Engineer: Which surface of the target, a bacterial DUF1499 domain-containing protein, is our 64-residue minibinder to cover?

Target sequence: MSSEQLGVKQGKLAPCPDKPNCVSSQSTSEKNGMEPISYNGTAEDALTKLKSILTNRDRTKVVEADTHYIRAEETSKLMKFVDDIEFYIDTAGEHIHFRSASRKGYSDFGVNKKRMEEIKEAFEK

Starting binder: QLSREELAENFRDFRRAFDRFLFEVREALEGGDYEGAARRIERFFRNLEFNSSFRELRRALRNQ

Analyst: A patch made mostly of loops, with adjoining strand and helix residues. All structures and binding effects here are computed, not measured.

Engineer: Is Asn10Leu/Asp19Tyr/Phe23Tyr likely to hurt the interaction?

Analyst: No, the predicted interaction stays about the same. All three sit in the binder's first helix, but neither version docks reliably, so there are no contacts to compare. The starting design remains the current lead.

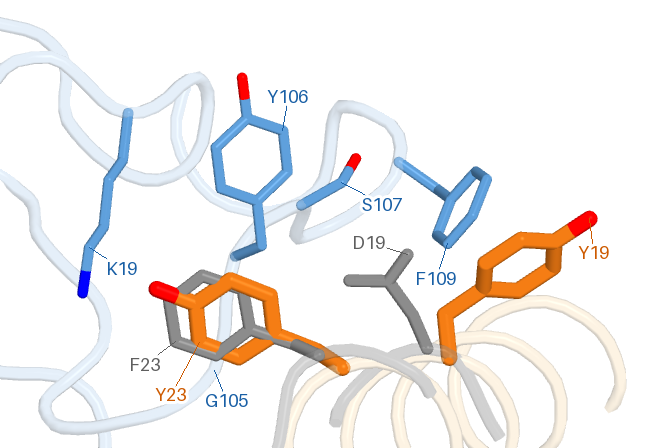
Asp19Tyr/Phe23Tyr near target Lys19, Tyr106 and Phe109, with old side chains gray, new ones orange and target residues blue. In every panel, a dashed line is a polar contact in that particular model; the description keeps to bonds found in a majority of the models.

Engineer: Would you expect Arg15His/Phe23Tyr/Ser53Glu to help engagement?

Analyst: No, predicted engagement seems unaffected. Changing the first and third helices together still leaves the binder without a dependable position, so the mutant is dropped.

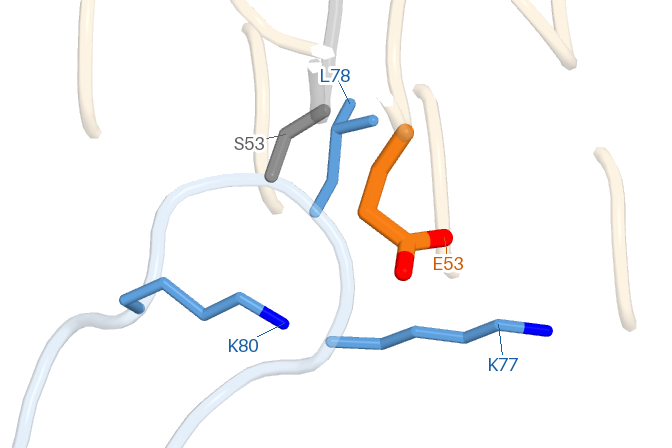
Ser53Glu near target Lys77, Leu78 and Lys80, with the old binder laid onto the new pose.

Engineer: What would you anticipate from Glu9Arg/Arg16Glu/Phe54Pro?

Analyst: A predicted decline, so we keep the starting design. Two charges reverse in the first helix and a proline enters the third, but with both placements uncertain, contacts cannot explain the result.

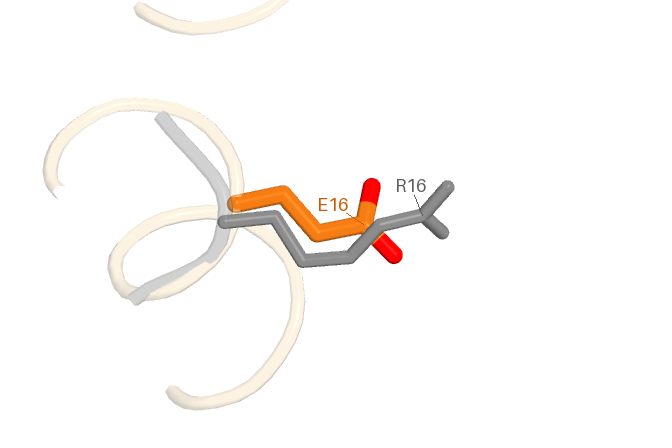
Arg16Glu, with the old binder laid onto the new pose and no target residue close enough to draw.

Engineer: Does Arg12Ile/Phe21Lys/Leu48Pro raise, lower or preserve binding?

Analyst: It raises predicted binding and becomes the current lead. A defined pose emerges, with binder Ile12 in the first helix grazing target Asp108, Phe109 and Val111. Isoleucine may suit that partly greasy spot better than arginine. Binder Lys21 and Pro48 make no lasting target contact, though either could act through the fold.

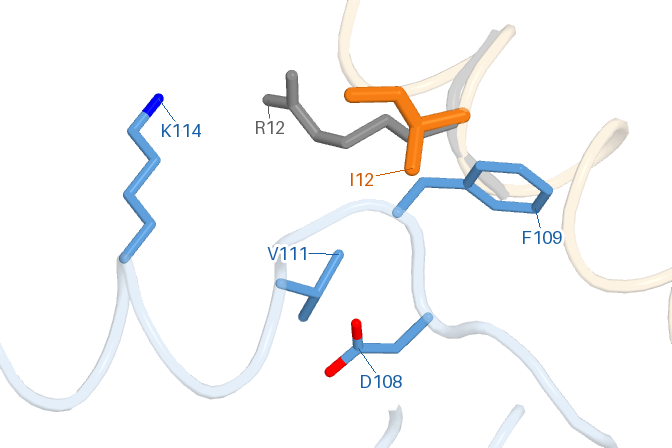
Arg12Ile beside target Asp108, Phe109, Val111 and Lys114.

Engineer: Does Phe14Ile/Arg16Tyr/Asp19Asn/Leu57Ile weaken or strengthen the grip?

Analyst: It greatly weakens the predicted grip, and is discarded. The pose dissolves. In the current lead, binder Arg16 lies against target Phe81 and Phe109, forms a salt bridge with Asp83 and hydrogen-bonds to Ser102. Binder Asp19 bonds to the backbone of target Ser107, while binder Phe14 covers target Leu78 and Met79, and binder Leu57 brushes that leucine. With so much disturbed, no single substitution can be blamed.

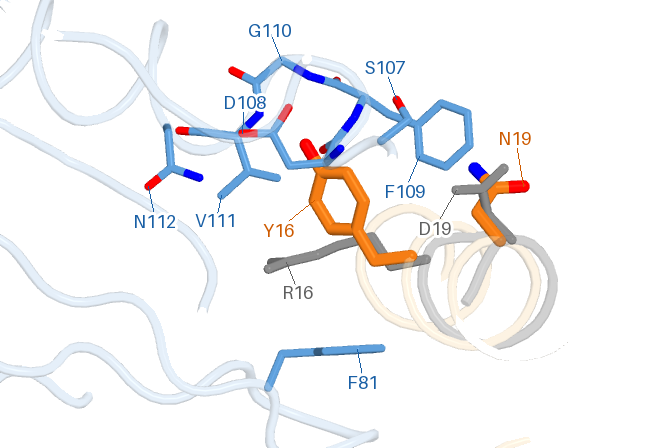
Arg16Tyr/Asp19Asn laid onto the earlier pose, near target Phe81, Ser107, Asp108 and Phe109.

Engineer: How does binding shift, if at all, with Phe14Leu/Arg20Val/Glu30Met?

Analyst: Upward in the prediction, making this the current lead. Binder Arg20 brings a positive charge close to target Lys104. Valine keeps the contact with that lysine and Phe81 without the charge, plausibly relieving repulsion. Binder Leu14 still covers target Leu78 and Met79, binder Met30 stays off the interface, and binder Asp19 gains contact with target Tyr106.

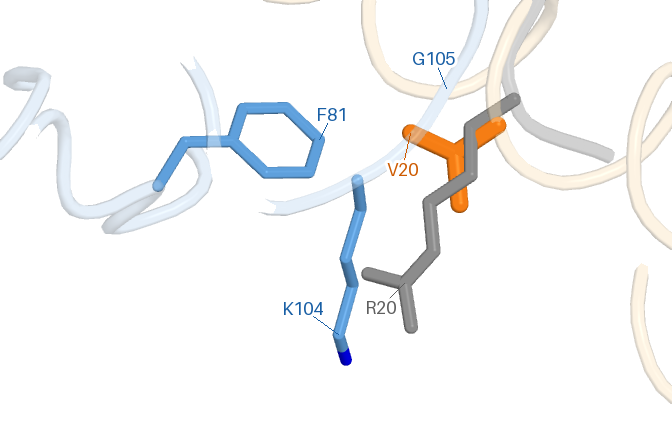
Arg20Val beside target Phe81, Lys104 and Gly105.

Engineer: Is Asn10Gln/Arg15Asn/Arg16Glu/Ser53Leu likely to hurt?

Analyst: Yes, predicted binding falls sharply, and the current lead stays. Reliable docking is lost. Glutamate at binder position 16 would face target Asp83, probably turning attraction into repulsion. The mutant also alters binder Arg15, against target Phe109, and binder Asn10 and Ser53, both beside target Leu78.

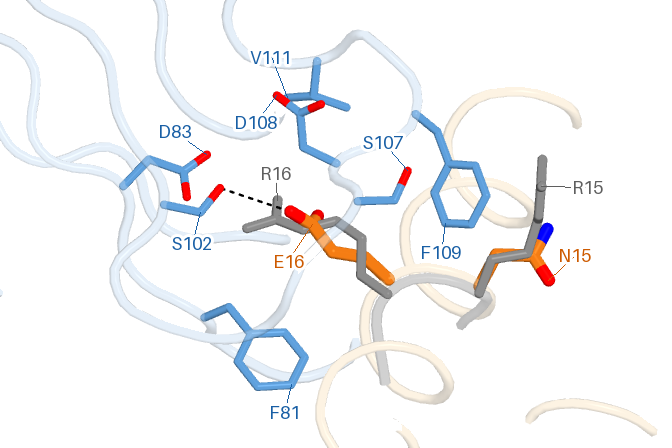
Arg16Glu/Arg15Asn near target Phe81, Asp83, Ser102 and Phe109.

Engineer: Would you expect Ala8Ile/Arg16Lys/Glu42Arg to help?

Analyst: No, it should hinder engagement, so it is set aside. Binder Lys16 keeps the salt bridge to target Asp83 but loses arginine's contacts with Ser102 and Asp108. That may contribute, though binder positions 8 and 42, both off the interface, change too.

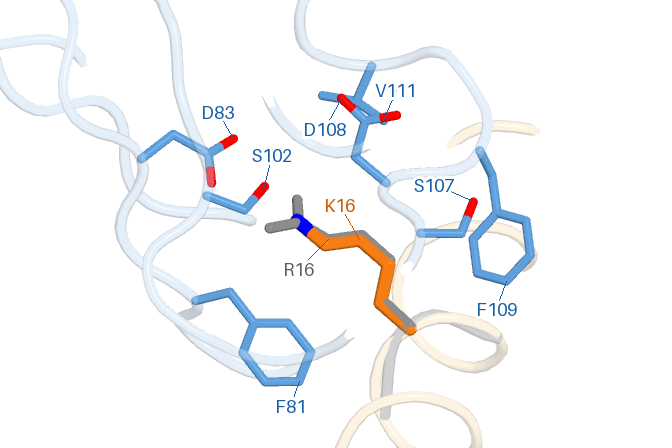
Arg16Lys among target Phe81, Asp83, Ser102 and Asp108.

Engineer: What would you anticipate from Arg16Met/Ala17Gly/Ser53Glu?

Analyst: A steep predicted decline, leaving the current lead in place. No dependable pose survives. Methionine cannot reproduce binder Arg16's salt bridge. Glycine removes the methyl that binder Ala17 rests on target Met79 and Phe81, and may loosen the helix. Binder Glu53 would put a charge beside greasy target Leu78.

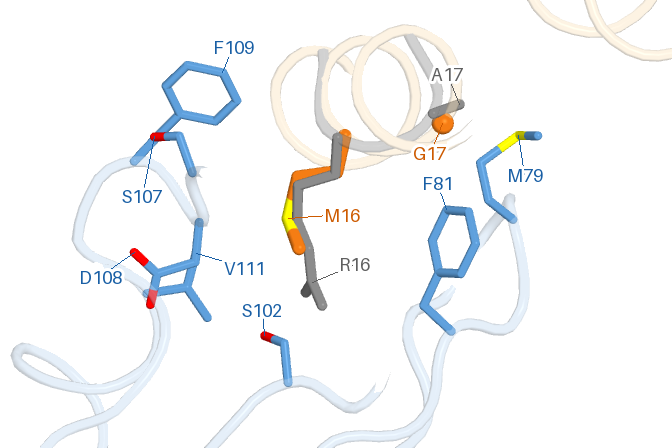
Arg16Met/Ala17Gly near target Met79, Phe81, Ser102 and Phe109.

Engineer: Does Leu2Ile/Val20Ile/Glu56Asp raise, lower or preserve binding?

Analyst: It lowers predicted binding and is not kept. Binder Ile20 meets target Phe81 and Lys104 as valine does. Binder positions 2 and 56 lose faint contacts with target Lys77 and Leu78, respectively, yet binder Glu6 gains a salt bridge to that lysine. The contacts offer no clear explanation.

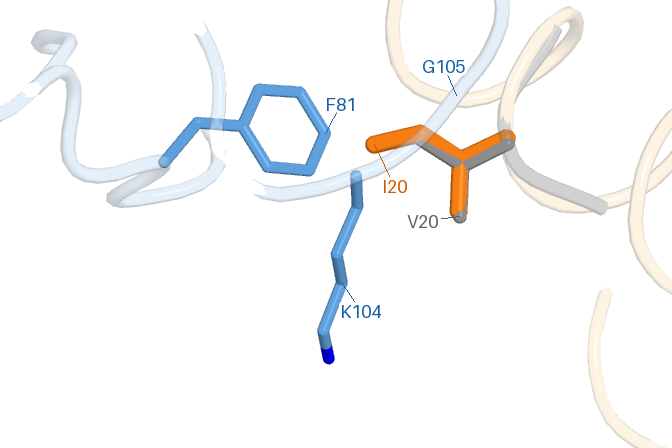
Val20Ile beside target Phe81, Lys104 and Gly105.

Engineer: Does Arg15Leu/Arg16Lys/Ala38Val/Glu49Thr weaken or strengthen the grip?

Analyst: It strengthens the predicted grip and becomes the current lead. Binder Leu15 offers target Phe109 a nonpolar partner, and binder Thr49, in the third helix, meets target Met79 more fully than glutamate does. Binder Val38 is off the interface. This time binder Lys16 hydrogen-bonds to the backbone of target Lys104 and Ser107, with no bridge to Asp83. Lysine there has now accompanied both a loss and a gain, so context seems to matter.

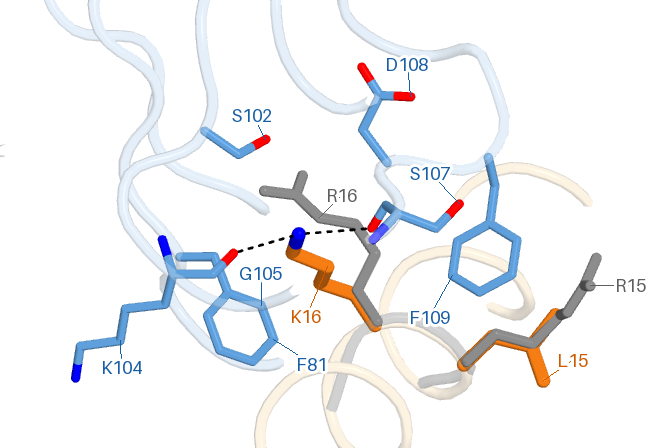
Arg16Lys/Arg15Leu near target Phe81, Lys104, Ser107 and Phe109.

Engineer: How does binding shift with Leu2Ile/Ile12Val/Asp13Phe/Lys16Gln?

Analyst: Far downward in the prediction, so the mutant is dropped. Binder Asp13 hydrogen-bonds to target Ser76 and the backbone of Lys77, Leu78 and Met79. Phenylalanine cannot, and merely leans on Lys77. Binder Gln16 loses lysine's backbone bonds, binder Val12 only skims target Phe109, and binder Ile2 lets go of target Lys77. Both target loops appear less securely held.

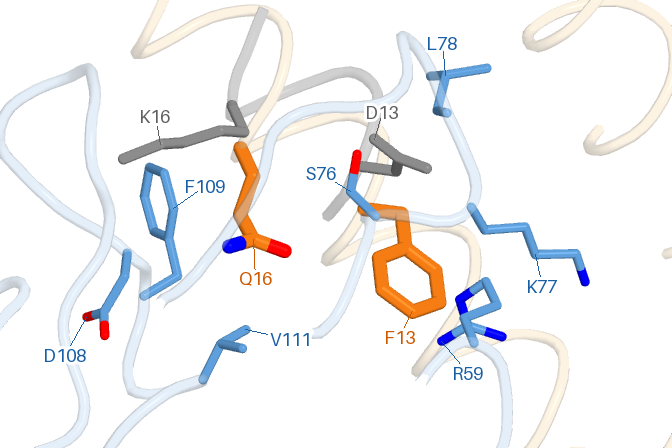
Lys16Gln/Asp13Phe near target Ser76, Lys77, Leu78, Asp108 and Val111.

Engineer: Is Leu2Gln/Ile12Met/Asp19Leu/Ser53Val likely to hurt?

Analyst: Yes, it likely hurts badly, and the current lead stands. The placement becomes uncertain. Binder Asp19 hydrogen-bonds to the backbone of target Tyr106 and Ser107, which leucine's side chain cannot do. That is a plausible cause, though the binder residues touching target Lys77, Phe109 and Leu78 change as well.

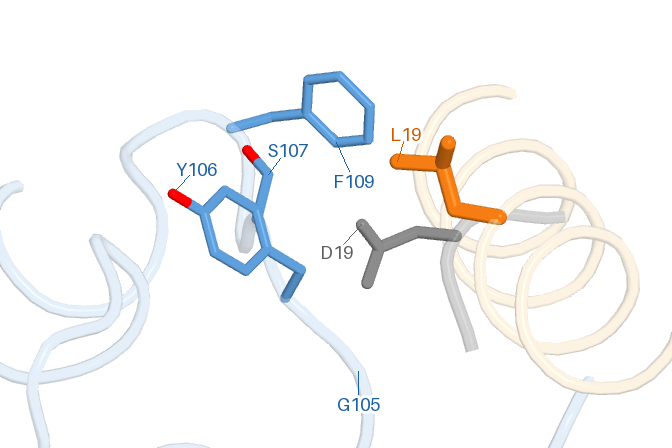
Asp19Leu beside target Gly105, Tyr106, Ser107 and Phe109.

Engineer: Would you expect Ile12Val/Phe23Tyr/Ser53Gln to help?

Analyst: No, it should hinder engagement severely, so it is rejected. Binder Tyr23 keeps phenylalanine's contacts with target Lys19, Gly105 and Tyr106. However, binder Val12 only grazes target Phe109, binder Gln53 loosens against target Leu78, and binder Leu14 loses target Leu78 and Met79. Poorer nonpolar packing seems to outweigh a regained salt bridge between binder Lys16 and target Asp83.

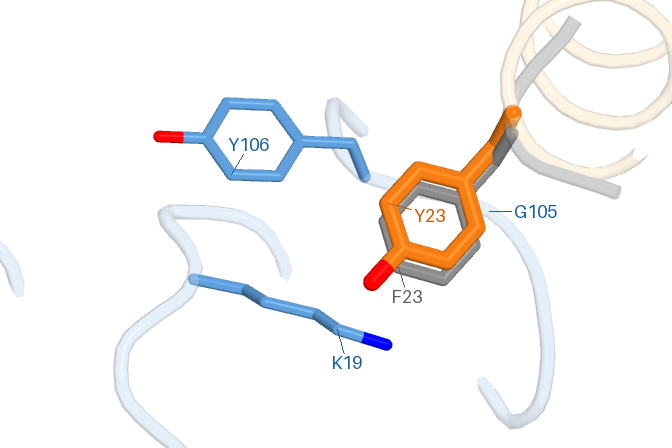
Phe23Tyr beside target Lys19, Gly105 and Tyr106.

Engineer: What would you anticipate from Leu15Phe/Lys16Glu/Val20Asp/Ser53Tyr?

Analyst: A large predicted decline, with the current lead retained. The binder no longer settles. Binder positions 16 and 20 would both put acids against the ring of target Phe81, and glutamate cannot donate lysine's hydrogen bonds. Bulky rings at binder positions 15 and 53 might also crowd target Phe109 and Leu78.

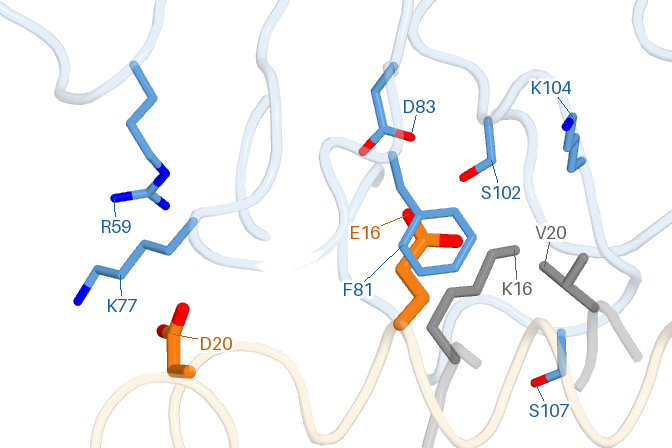
Lys16Glu/Val20Asp near target Phe81, Asp83, Lys104 and Ser107.

Engineer: Does Asp13Tyr/Asp19Met/Phe23Thr raise, lower or preserve binding?

Analyst: It lowers predicted binding greatly and is discarded. The pose is lost along with both binder aspartates that bond to target backbone. Threonine also removes the binder ring lying against target Tyr106. Any of these could contribute.

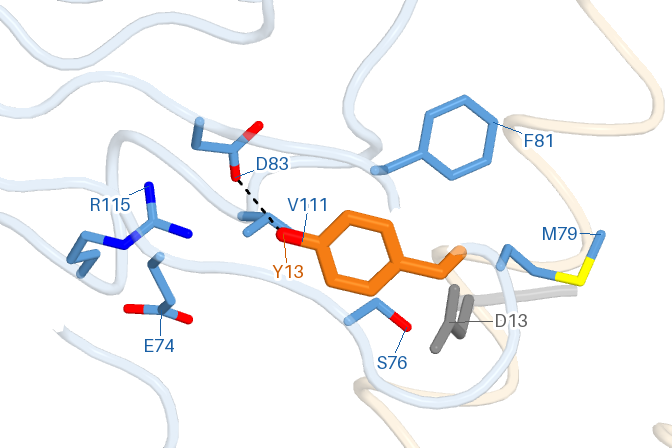
Asp13Tyr near target Ser76, Met79, Phe81 and Asp83.

Engineer: Does Asn10Met/Lys16Tyr/Phe23Tyr weaken or strengthen the grip?

Analyst: It strengthens the predicted grip, giving a new current lead. Binder Tyr16 keeps a hydrogen bond to the backbone of target Lys104 while spreading across Phe81, Ser107, Asp108 and Phe109, so a ring with a polar tip seems to fit. Binder Met10 gives target Leu78 a greasier neighbor, and binder Tyr23 preserves its contacts. Tyr16 also appears in the earlier, much poorer mutant carrying Asp19Asn, so its value probably depends on its surroundings.

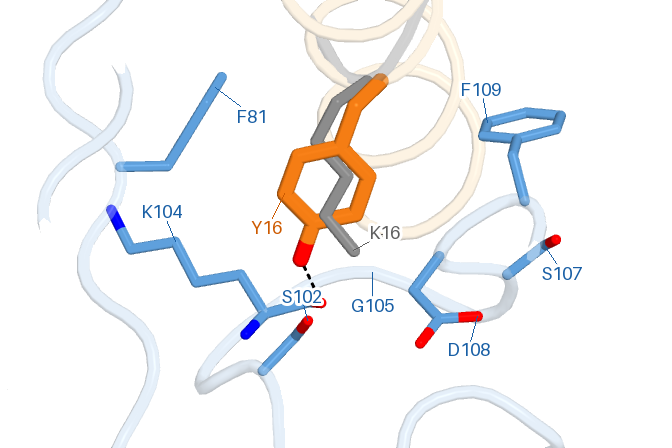
Lys16Tyr among target Phe81, Lys104, Ser107, Asp108 and Phe109.

Engineer: How does binding shift with Tyr16Asn/Asp19Ile/Thr49Ile?

Analyst: Sharply downward in the prediction, so the current lead stays. Docking becomes unreliable. Asparagine gives up binder Tyr16's broad ring, and isoleucine removes binder Asp19's bonds to the target loop. The effect of binder Ile49, beside target Met79, cannot be separated from these.

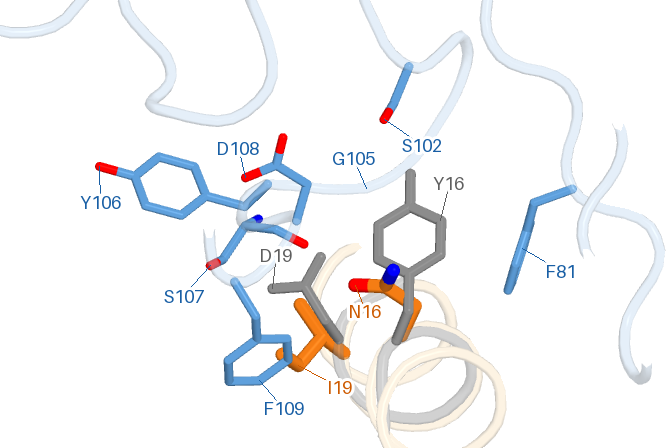
Tyr16Asn/Asp19Ile near target Phe81, Tyr106, Ser107 and Phe109.

Engineer: Which design is best overall?

Analyst: The Asn10Met/Lys16Tyr/Phe23Tyr mutant, which also carries the earlier accepted substitutions. It has a confidently modelled interface and far better predicted binding than the start.

Final binder: QLSREELAEMFIDLLYAFDVKLYEVREALMGGDYEGAVRRIERFFRNPTFNSSFRELRRALRNQ

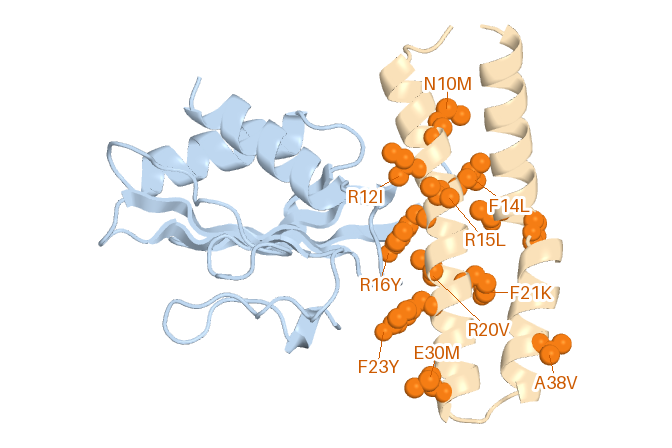
The final complex, with the target pale blue, the binder pale orange and side chains that differ from the start as orange spheres.

Engineer: What does this target want from a binder?

Analyst: The predictions favor a first helix that spans two target loops, with binder Asp13 bonding to the backbone of target residues 77 to 79 and binder Asp19 to that of 106 and 107. Around these anchors they favor nonpolar binder side chains: Met10 and Leu14 at target Leu78, Ile12 and Leu15 at target Phe109, and compact Ala17 and Val20 at target Phe81.

Binder position 16 suits a long or aromatic side chain that donates a hydrogen bond, and position 23 a ring against target Tyr106. From the binder's third helix, Thr49, Phe50 and Ser53 cover target Met79 and Leu78.

Once the binder is docked, the predictions disfavor replacing either anchoring aspartate, changing Ile12, enlarging Ser53 or putting an acid at 16 or 20. Every mutant combines several substitutions, so these preferences remain inferences.